The binder covers a patch of strands and flanking loops on a bacterial alpha-D-phosphohexomutase C-terminal domain-containing protein, a surface that mixes aromatic rings, small residues and charges of both signs.

Target: MTAKLGNPIYQRIDAPATPEQKDRLKKLSPDDVTATTLAGDAITAKLTKAPGNQAAIGGLKVTTAEGWFAARPSGTENVYKIYAESFKDEAHLQAIFTEAEAIVTSALG

Starting nanobody: QVQLVESGGALVQPGGSLRLSCAASGFTVRDYASRWYRQAPGKEREWVAGMLDITGRTSYEDSVKGRFTISRDDARNTVYLQMNSLKPEDTAVYYCNVGDIDNYWGQGTQVTVSS

Structure prediction before any mutation:
Amino acid sequence: MTAKLGNPIYQRIDAPATPEQKDRLKKLSPDDVTATTLAGDAITAKLTKAPGNQAAIGGLKVTTAEGWFAARPSGTENVYKIYAESFKDEAHLQAIFTEAEAIVTSALG
Amino acid sequence: QVQLVESGGALVQPGGSLRLSCAASGFTVRDYASRWYRQAPGKEREWVAGMLDITGRTSYEDSVKGRFTISRDDARNTVYLQMNSLKPEDTAVYYCNVGDIDNYWGQGTQVTVSS
Repeated sequence: MTAKLGNPIYQRIDAPATPEQKDRLKKLSPDDVTATTLAGDAITAKLTKAPGNQAAIGGLKVTTAEGWFAARPSGTENVYKIYAESFKDEAHLQAIFTEAEAIVTSALG
Repeated sequence: QVQLVESGGALVQPGGSLRLSCAASGFTVRDYASRWYRQAPGKEREWVAGMLDITGRTSYEDSVKGRFTISRDDARNTVYLQMNSLKPEDTAVYYCNVGDIDNYWGQGTQVTVSS
């Protein structure tokens, strides 16, 4: 393991979703997200719109002091996409993905 | 219309300093992570520095640590790269990148470090 992973690590994965789950994801409220931590860090924001201009995200974004994820339904496939970035390391990024999938699953009820 | 415009690139002697600016319009930079990349002739674009949105947590490529500082002025919607103790190896076109799911690139600004 080397310290050269100080650069941000950004990835995208797909998770399975029915058409009904995709529709619910597009309509989530920040209040539907009950988690308070992500990958060991306190959640600093839960967003469905960008704060600066109120533009709809089309899904959910969750931020912490060390990284973030955003989840958005695929327009054509029975999946939703999770985007994430970590300013820590690869293990932290993988924890973000695992917990993001759990957070979204829980929010979809 | 979303736009990022870099400026501040110049020819400078080794040991000199420059401050690059990346002015954004059409969105609020503070909402997103910001990053600087560079590309020297014949090389792949490489990450140089990054800053997270809310906390302003910064991170740097090893060869620039202690010499370069990424910063942000929220009132001006602008990201900066302060470059000190410049070396010939820092010669490159520098690019600003801001965003998350959707992210945007500036046009680049040339930095040349030559005696």

Every structure and outcome here is computed, and nothing about binding comes from measurement. Numbering runs sequentially along each chain, not by an antibody scheme. Substitutions are made in the binder's baseline, the best design so far.

## One change in each CDR

What does Y32E+I54D+I101F do? It falls far behind in the prediction, with no reliable placement on the target. In the baseline, I101 rests against target A70, R72 and Y83, while Y32 and I54 make little contact. A bulkier ring or the added negative charges could be responsible.

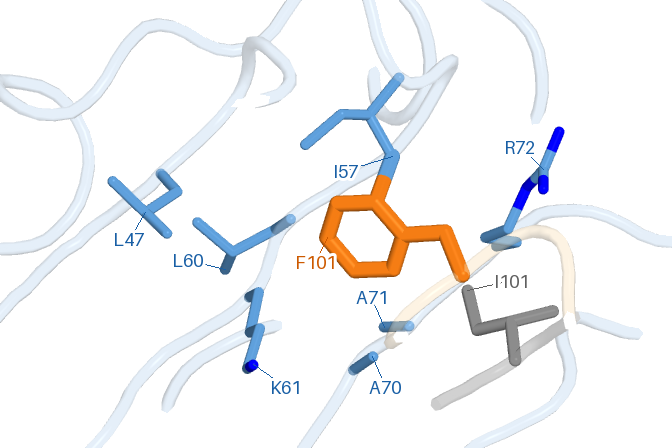
I101F near target A70 and R72, with the old side chain gray, the new one orange and target residues blue. Here and below, any dashes link polar atoms that lie close in one sampled model; the text counts only contacts that most of the models share.

## Positions 27, 28 and 103

How does F27Y+T28I+N103S fare? It comes out ahead in the prediction and becomes the baseline. In CDR1, I28 keeps threonine's contact with target G52 and also reaches target N53. Neither Y27 nor S103 makes steady contact. The larger nonpolar side chain at 28 may help, but no variant isolates it.

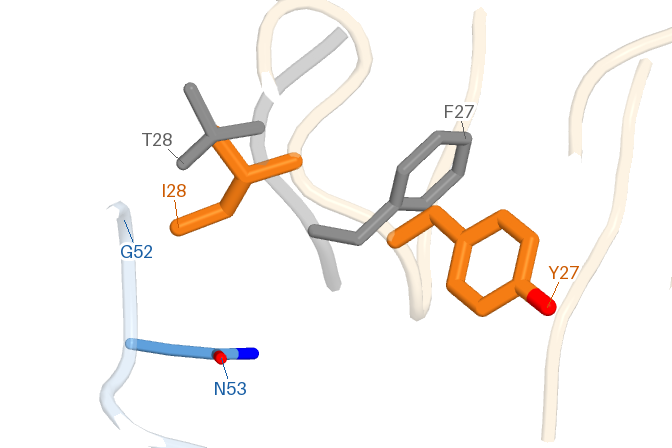
T28I and F27Y with target G52 and N53.

## Positions 28, 33 and 51

What follows from I28T+A33M+M51I? The variant underperforms badly in silico, and its pose is uncertain. Besides undoing I28, it replaces M51, which grazes target F87, and A33, which grazes target W68 and E85. Methionine may be too long for position 33.

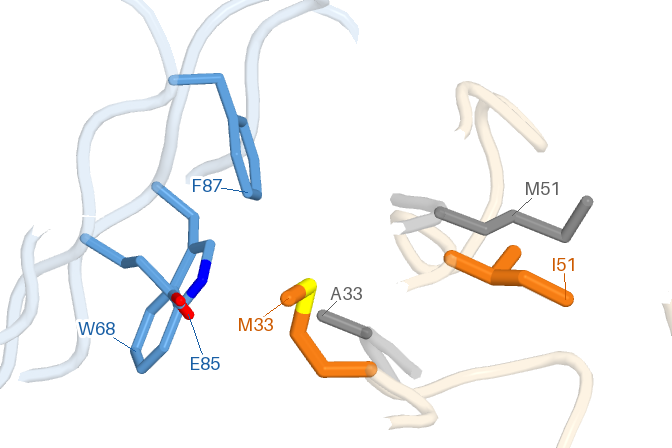
A33M and M51I with target W68, E85 and F87.

## Three polar replacements

Where does A33N+L52N+D53S land? It finishes far behind in the prediction, without a dependable pose. In the baseline's CDR2, L52 lies against target E66 and F87, and D53 forms a salt bridge with target K61. Removing both nonpolar bulk and charge may be costly, as may enlarging position 33.

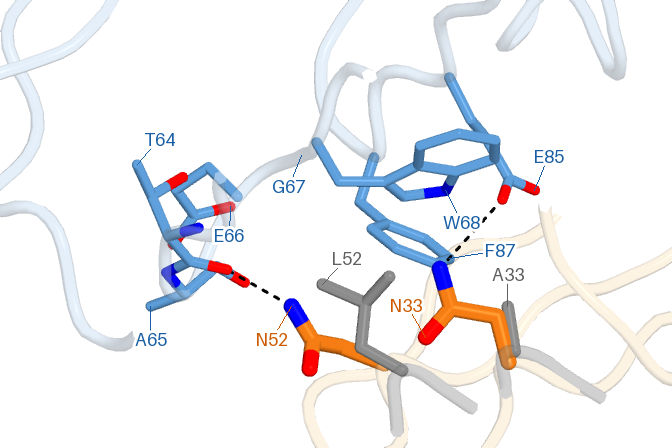
L52N and A33N near target E66, W68, E85 and F87.

## Asparagine at 52

What about L52N alone? It underperforms the baseline in silico. Asparagine stays against target F87, gives up target E66 and hydrogen-bonds to the backbone of target T64, while the pose shifts. In this setting, the new bond apparently does not repay the loss of leucine's packing.

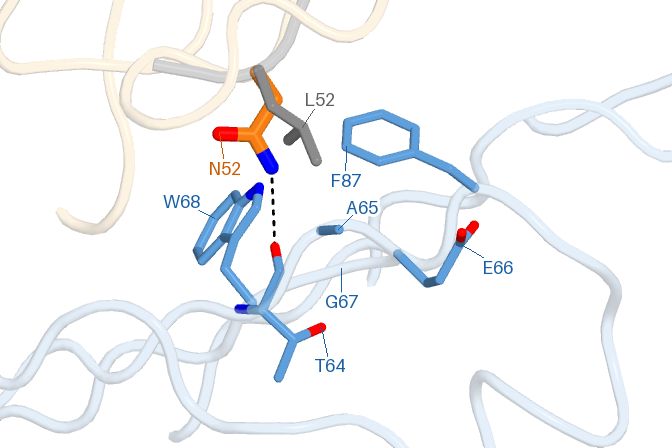
L52N with target T64, E66 and F87.

## Positions 57, 59 and 102

How does R57H+S59T+D102L compare? The prediction puts it far behind. H57 reduces arginine's salt bridge with target E66 to a hydrogen bond, T59 loses serine's bond to the backbone of target G6, and L102 abandons aspartate's salt bridge with target R72. The lost charge pairs are plausible causes, though their shares are unknown.

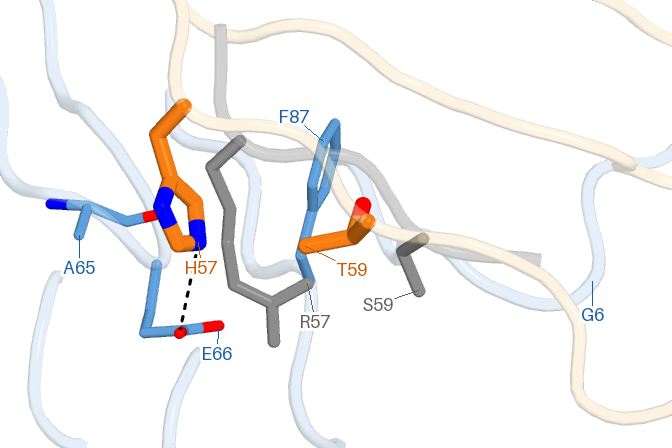
R57H and S59T with target G6, A65, E66 and F87.

## Positions 28, 53 and 55

What is the effect of I28V+D53F+T55S? It comes out behind in the prediction. F53 lies against target K61, T63 and W68 but cannot form aspartate's salt bridge. The smaller V28 and S55 lose target N53 and T44, respectively. The ring's new packing seems insufficient to offset these losses.

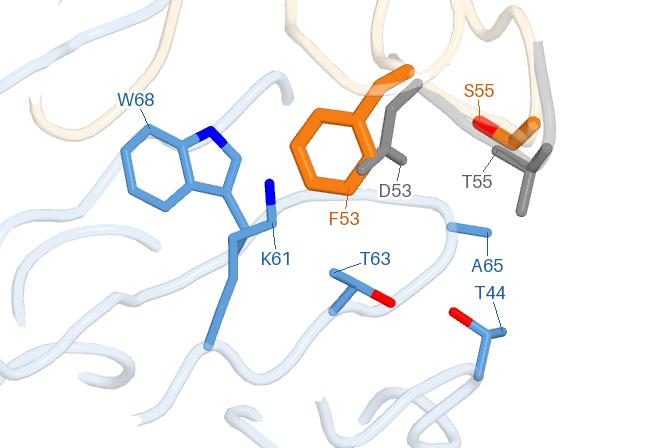
D53F and T55S with target T44, K61, T63 and W68.

## Isoleucine at 57

How does R57I perform? It trails the baseline in silico. Arginine lies along target A65 and E66 and pairs with the glutamate's charge, whereas isoleucine only brushes them and target F87. This suggests that the site favors a long, positive side chain.

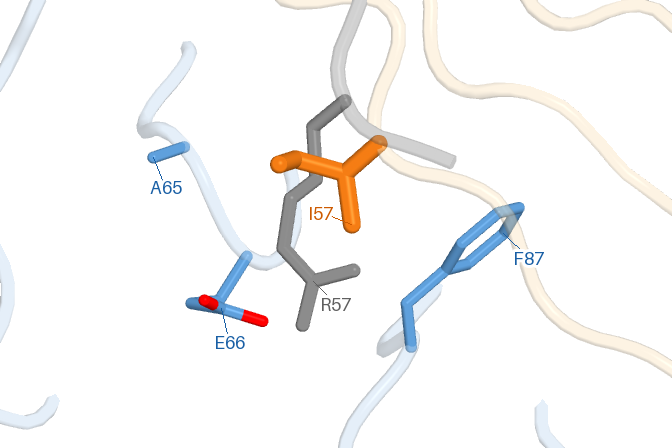
R57I with target A65, E66 and F87.

## Glycine at 54

What happens with I54G? It outperforms the baseline in silico and is carried forward. Isoleucine only skims target A45 and P51, and glycine makes no steady contact. Binder T55 also loses target T44, and binder R57 loses target A65. The contacts do not explain the gain, though glycine may ease the CDR2 turn.

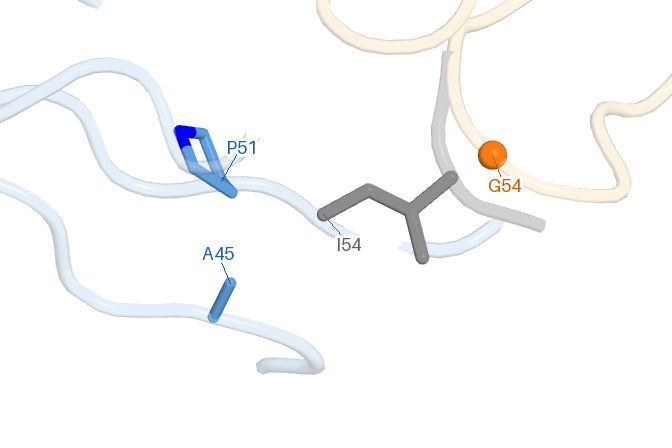
I54G with target A45 and P51.

## Positions 31, 53 and 59

Where does D31G+D53T+S59T finish? It ends far behind in the prediction, with no trustworthy pose. Baseline D31 lies against target A50 and P51 and hydrogen-bonds to the backbone of target G52, a grip that glycine probably cannot supply. However, D53, now only brushing target K61 and T63, and S59, bonded to target G6, change too.

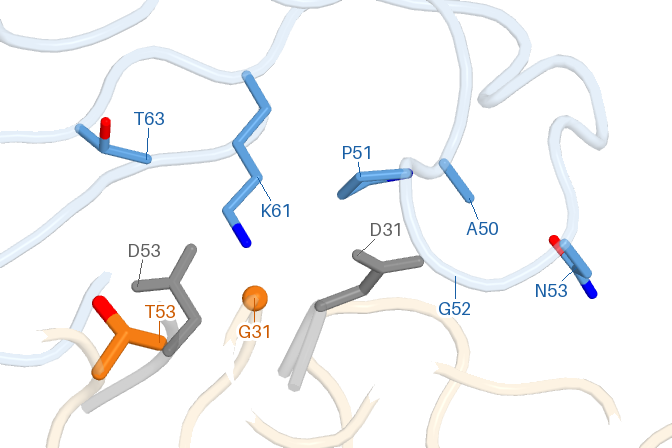
D31G and D53T near target A50, P51, G52 and K61.

## Leucine at 101

What does I101L do? It draws level in the prediction, so the baseline stays. Like isoleucine, leucine sits against target A70, R72 and Y83, although binder framework residue W47 loses target N7. The site appears to accept either aliphatic shape.

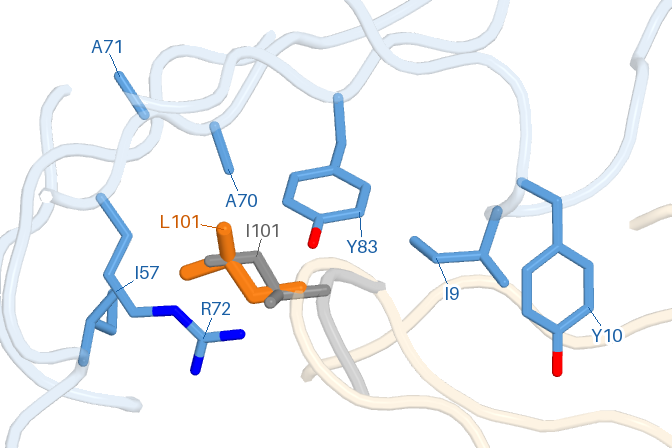
I101L with target A70, R72 and Y83.

## Methionine at 34

How does S34M fare? It underperforms by a wide margin in silico. Neither side chain steadily touches the target, so the contacts offer no explanation. The larger residue might disturb the support beneath CDR1.

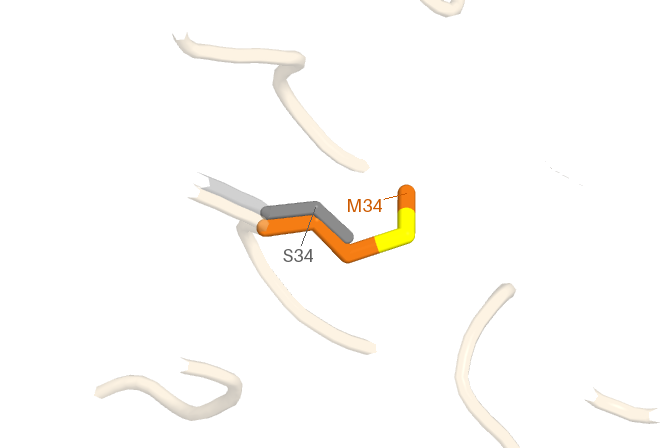
S34M, with no target residue close enough to be drawn.

## Glycine at 35

What comes of R35G? The variant drops far behind in the prediction and cannot be placed reliably. It removes the arginine that forms a salt bridge with target E85. Since nothing else is substituted, that pair is probably an anchor, though glycine may also loosen the binder's backbone.

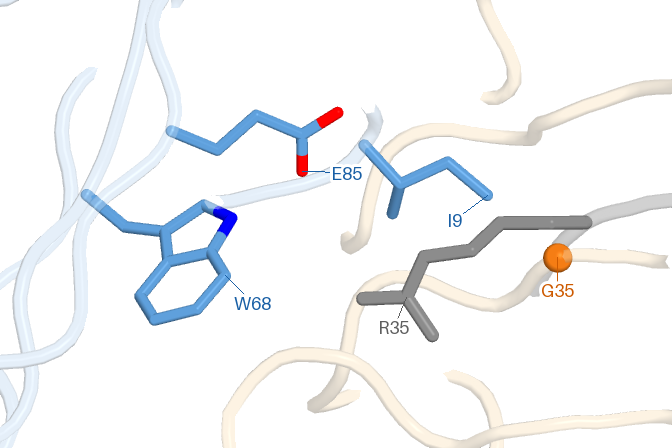
R35G with target I9, W68 and E85.

## Positions 33, 52 and 101

How does A33S+L52N+I101L perform? It comes out ahead in the prediction and becomes the baseline. Where alanine only grazed target W68 and E85, S33 hydrogen-bonds to both. N52 bonds to the backbone of target T64 and A65 while keeping target F87. L101 retains its neighbors, adds target I57, G58 and G59, and forms a backbone hydrogen bond with target R72.

Alone, L52N fell behind on an earlier baseline and I101L made no difference. Serine's small hydroxyl may let all three settle together, but A33S is not tested separately.

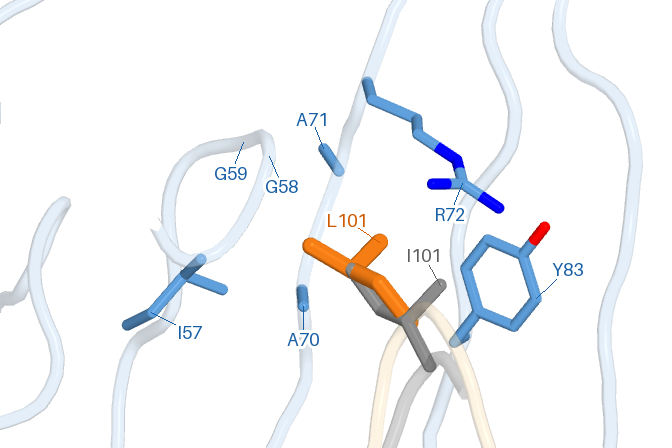
I101L with target I57, G58, G59, A70, R72 and Y83.

## Isoleucine at 100

What does D100I do in CDR3? It underperforms in silico. Aspartate forms a salt bridge with target K61, lies against target W68 and bonds through its backbone to target Y10. Isoleucine keeps only W68 of these and adds target A70 and Y83, while binder L101 loses target I57, G59 and A70. It apparently both forfeits the charge pair and displaces its neighbor.

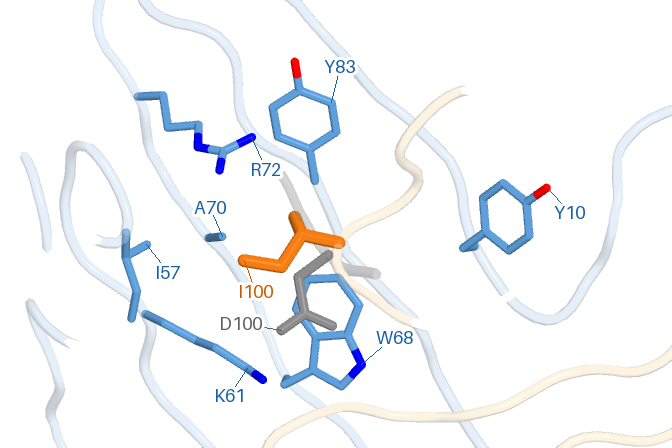
D100I near target Y10, K61, W68, A70 and Y83.

## Positions 28, 97 and 100

Where does I28V+N97F+D100N land? The prediction leaves it far behind, with no credible pose. The variant shortens I28, puts a ring where N97 skims target Y10, and neutralizes the charge facing target K61. The lost salt bridge fits the D100I result, but crowding at 97 could also matter.

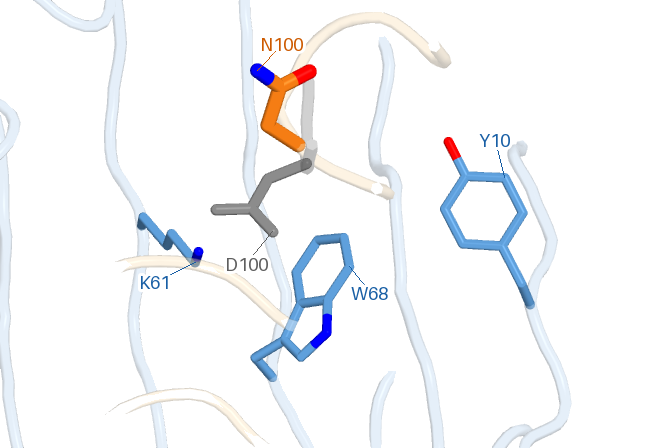
D100N with target Y10, K61 and W68.

## Phenylalanine at 33

How does S33F compare? It underperforms heavily in silico. The ring contacts target W68 and F87 but cannot make serine's hydrogen bonds to target W68 and E85. Binder N52 also loses its bond to target T64, and binder R35 its contact with target Y10. Bulk here seems to unsettle the surrounding interface.

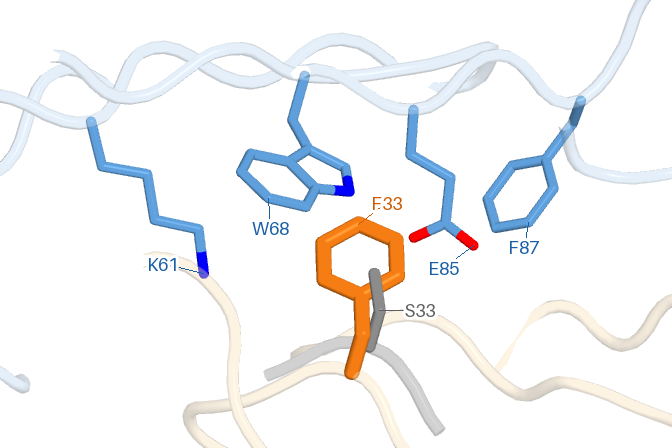
S33F with target W68, E85 and F87.

## Tyrosine at 100

What is the result of D100Y? It comes out far behind in the prediction. Tyrosine spreads over target W68, A70, R72 and Y83, and binder D102 gains a hydrogen bond to target Y83. Yet the links to target K61 and Y10 vanish, and binder L101 loses the same neighbors as with D100I. Extra packing again seems a poor substitute for aspartate.

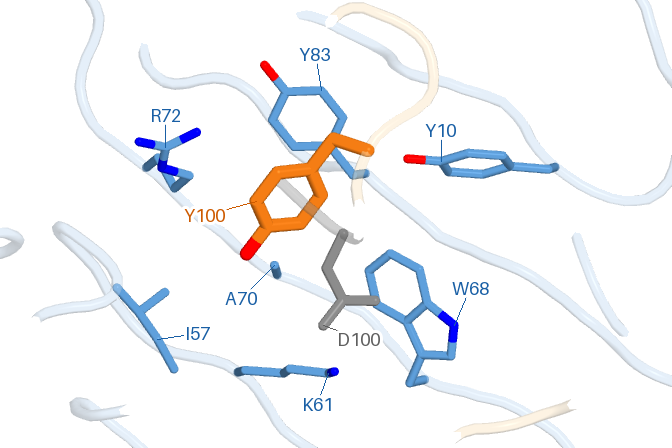
D100Y near target K61, W68, A70, R72 and Y83.

## What this target wants

The best design carries F27Y+T28I+A33S+L52N+I54G+I101L+N103S. It comes out far ahead of the start in the prediction, with a confidently modelled interface.

Final nanobody: QVQLVESGGALVQPGGSLRLSCAASGYIVRDYSSRWYRQAPGKEREWVAGMNDGTGRTSYEDSVKGRFTISRDDARNTVYLQMNSLKPEDTAVYYCNVGDLDSYWGQGTQVTVSS

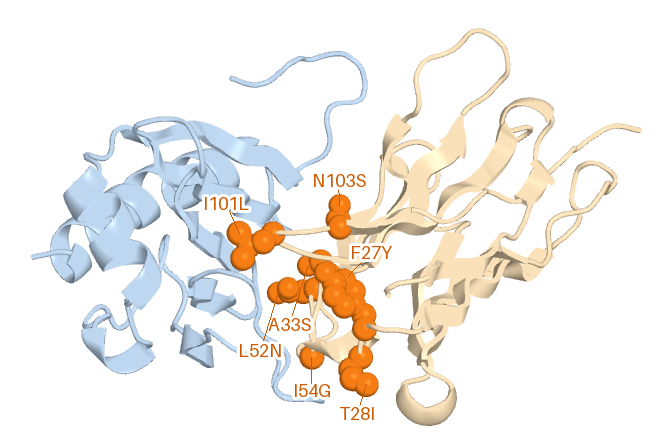
The final complex, with the target pale blue, the binder pale orange and side chains that differ from the start as orange spheres.

The predictions favor matched charges. Single substitutions support binder R35 facing target E85, binder R57 facing target E66, and binder D100 facing target K61. Binder D53 and D102 also pair with target K61 and R72, respectively, but are only changed in combinations.

Around these, the models favor a small polar residue at binder position 33, bonded to target W68 and E85, and an aliphatic residue at 101 against target A70, R72 and Y83. Binder D31 and I28 hold the target loop from A50 to N53, and glycine suits binder position 54. Asparagine at 52 reaches the target's backbone, but comes out ahead only alongside S33 and L101.

The predictions argue against bulk at binder positions 33 and 34, against stripping the side chain from 35, and against trading the charges at 57 or 100 for hydrophobic surface.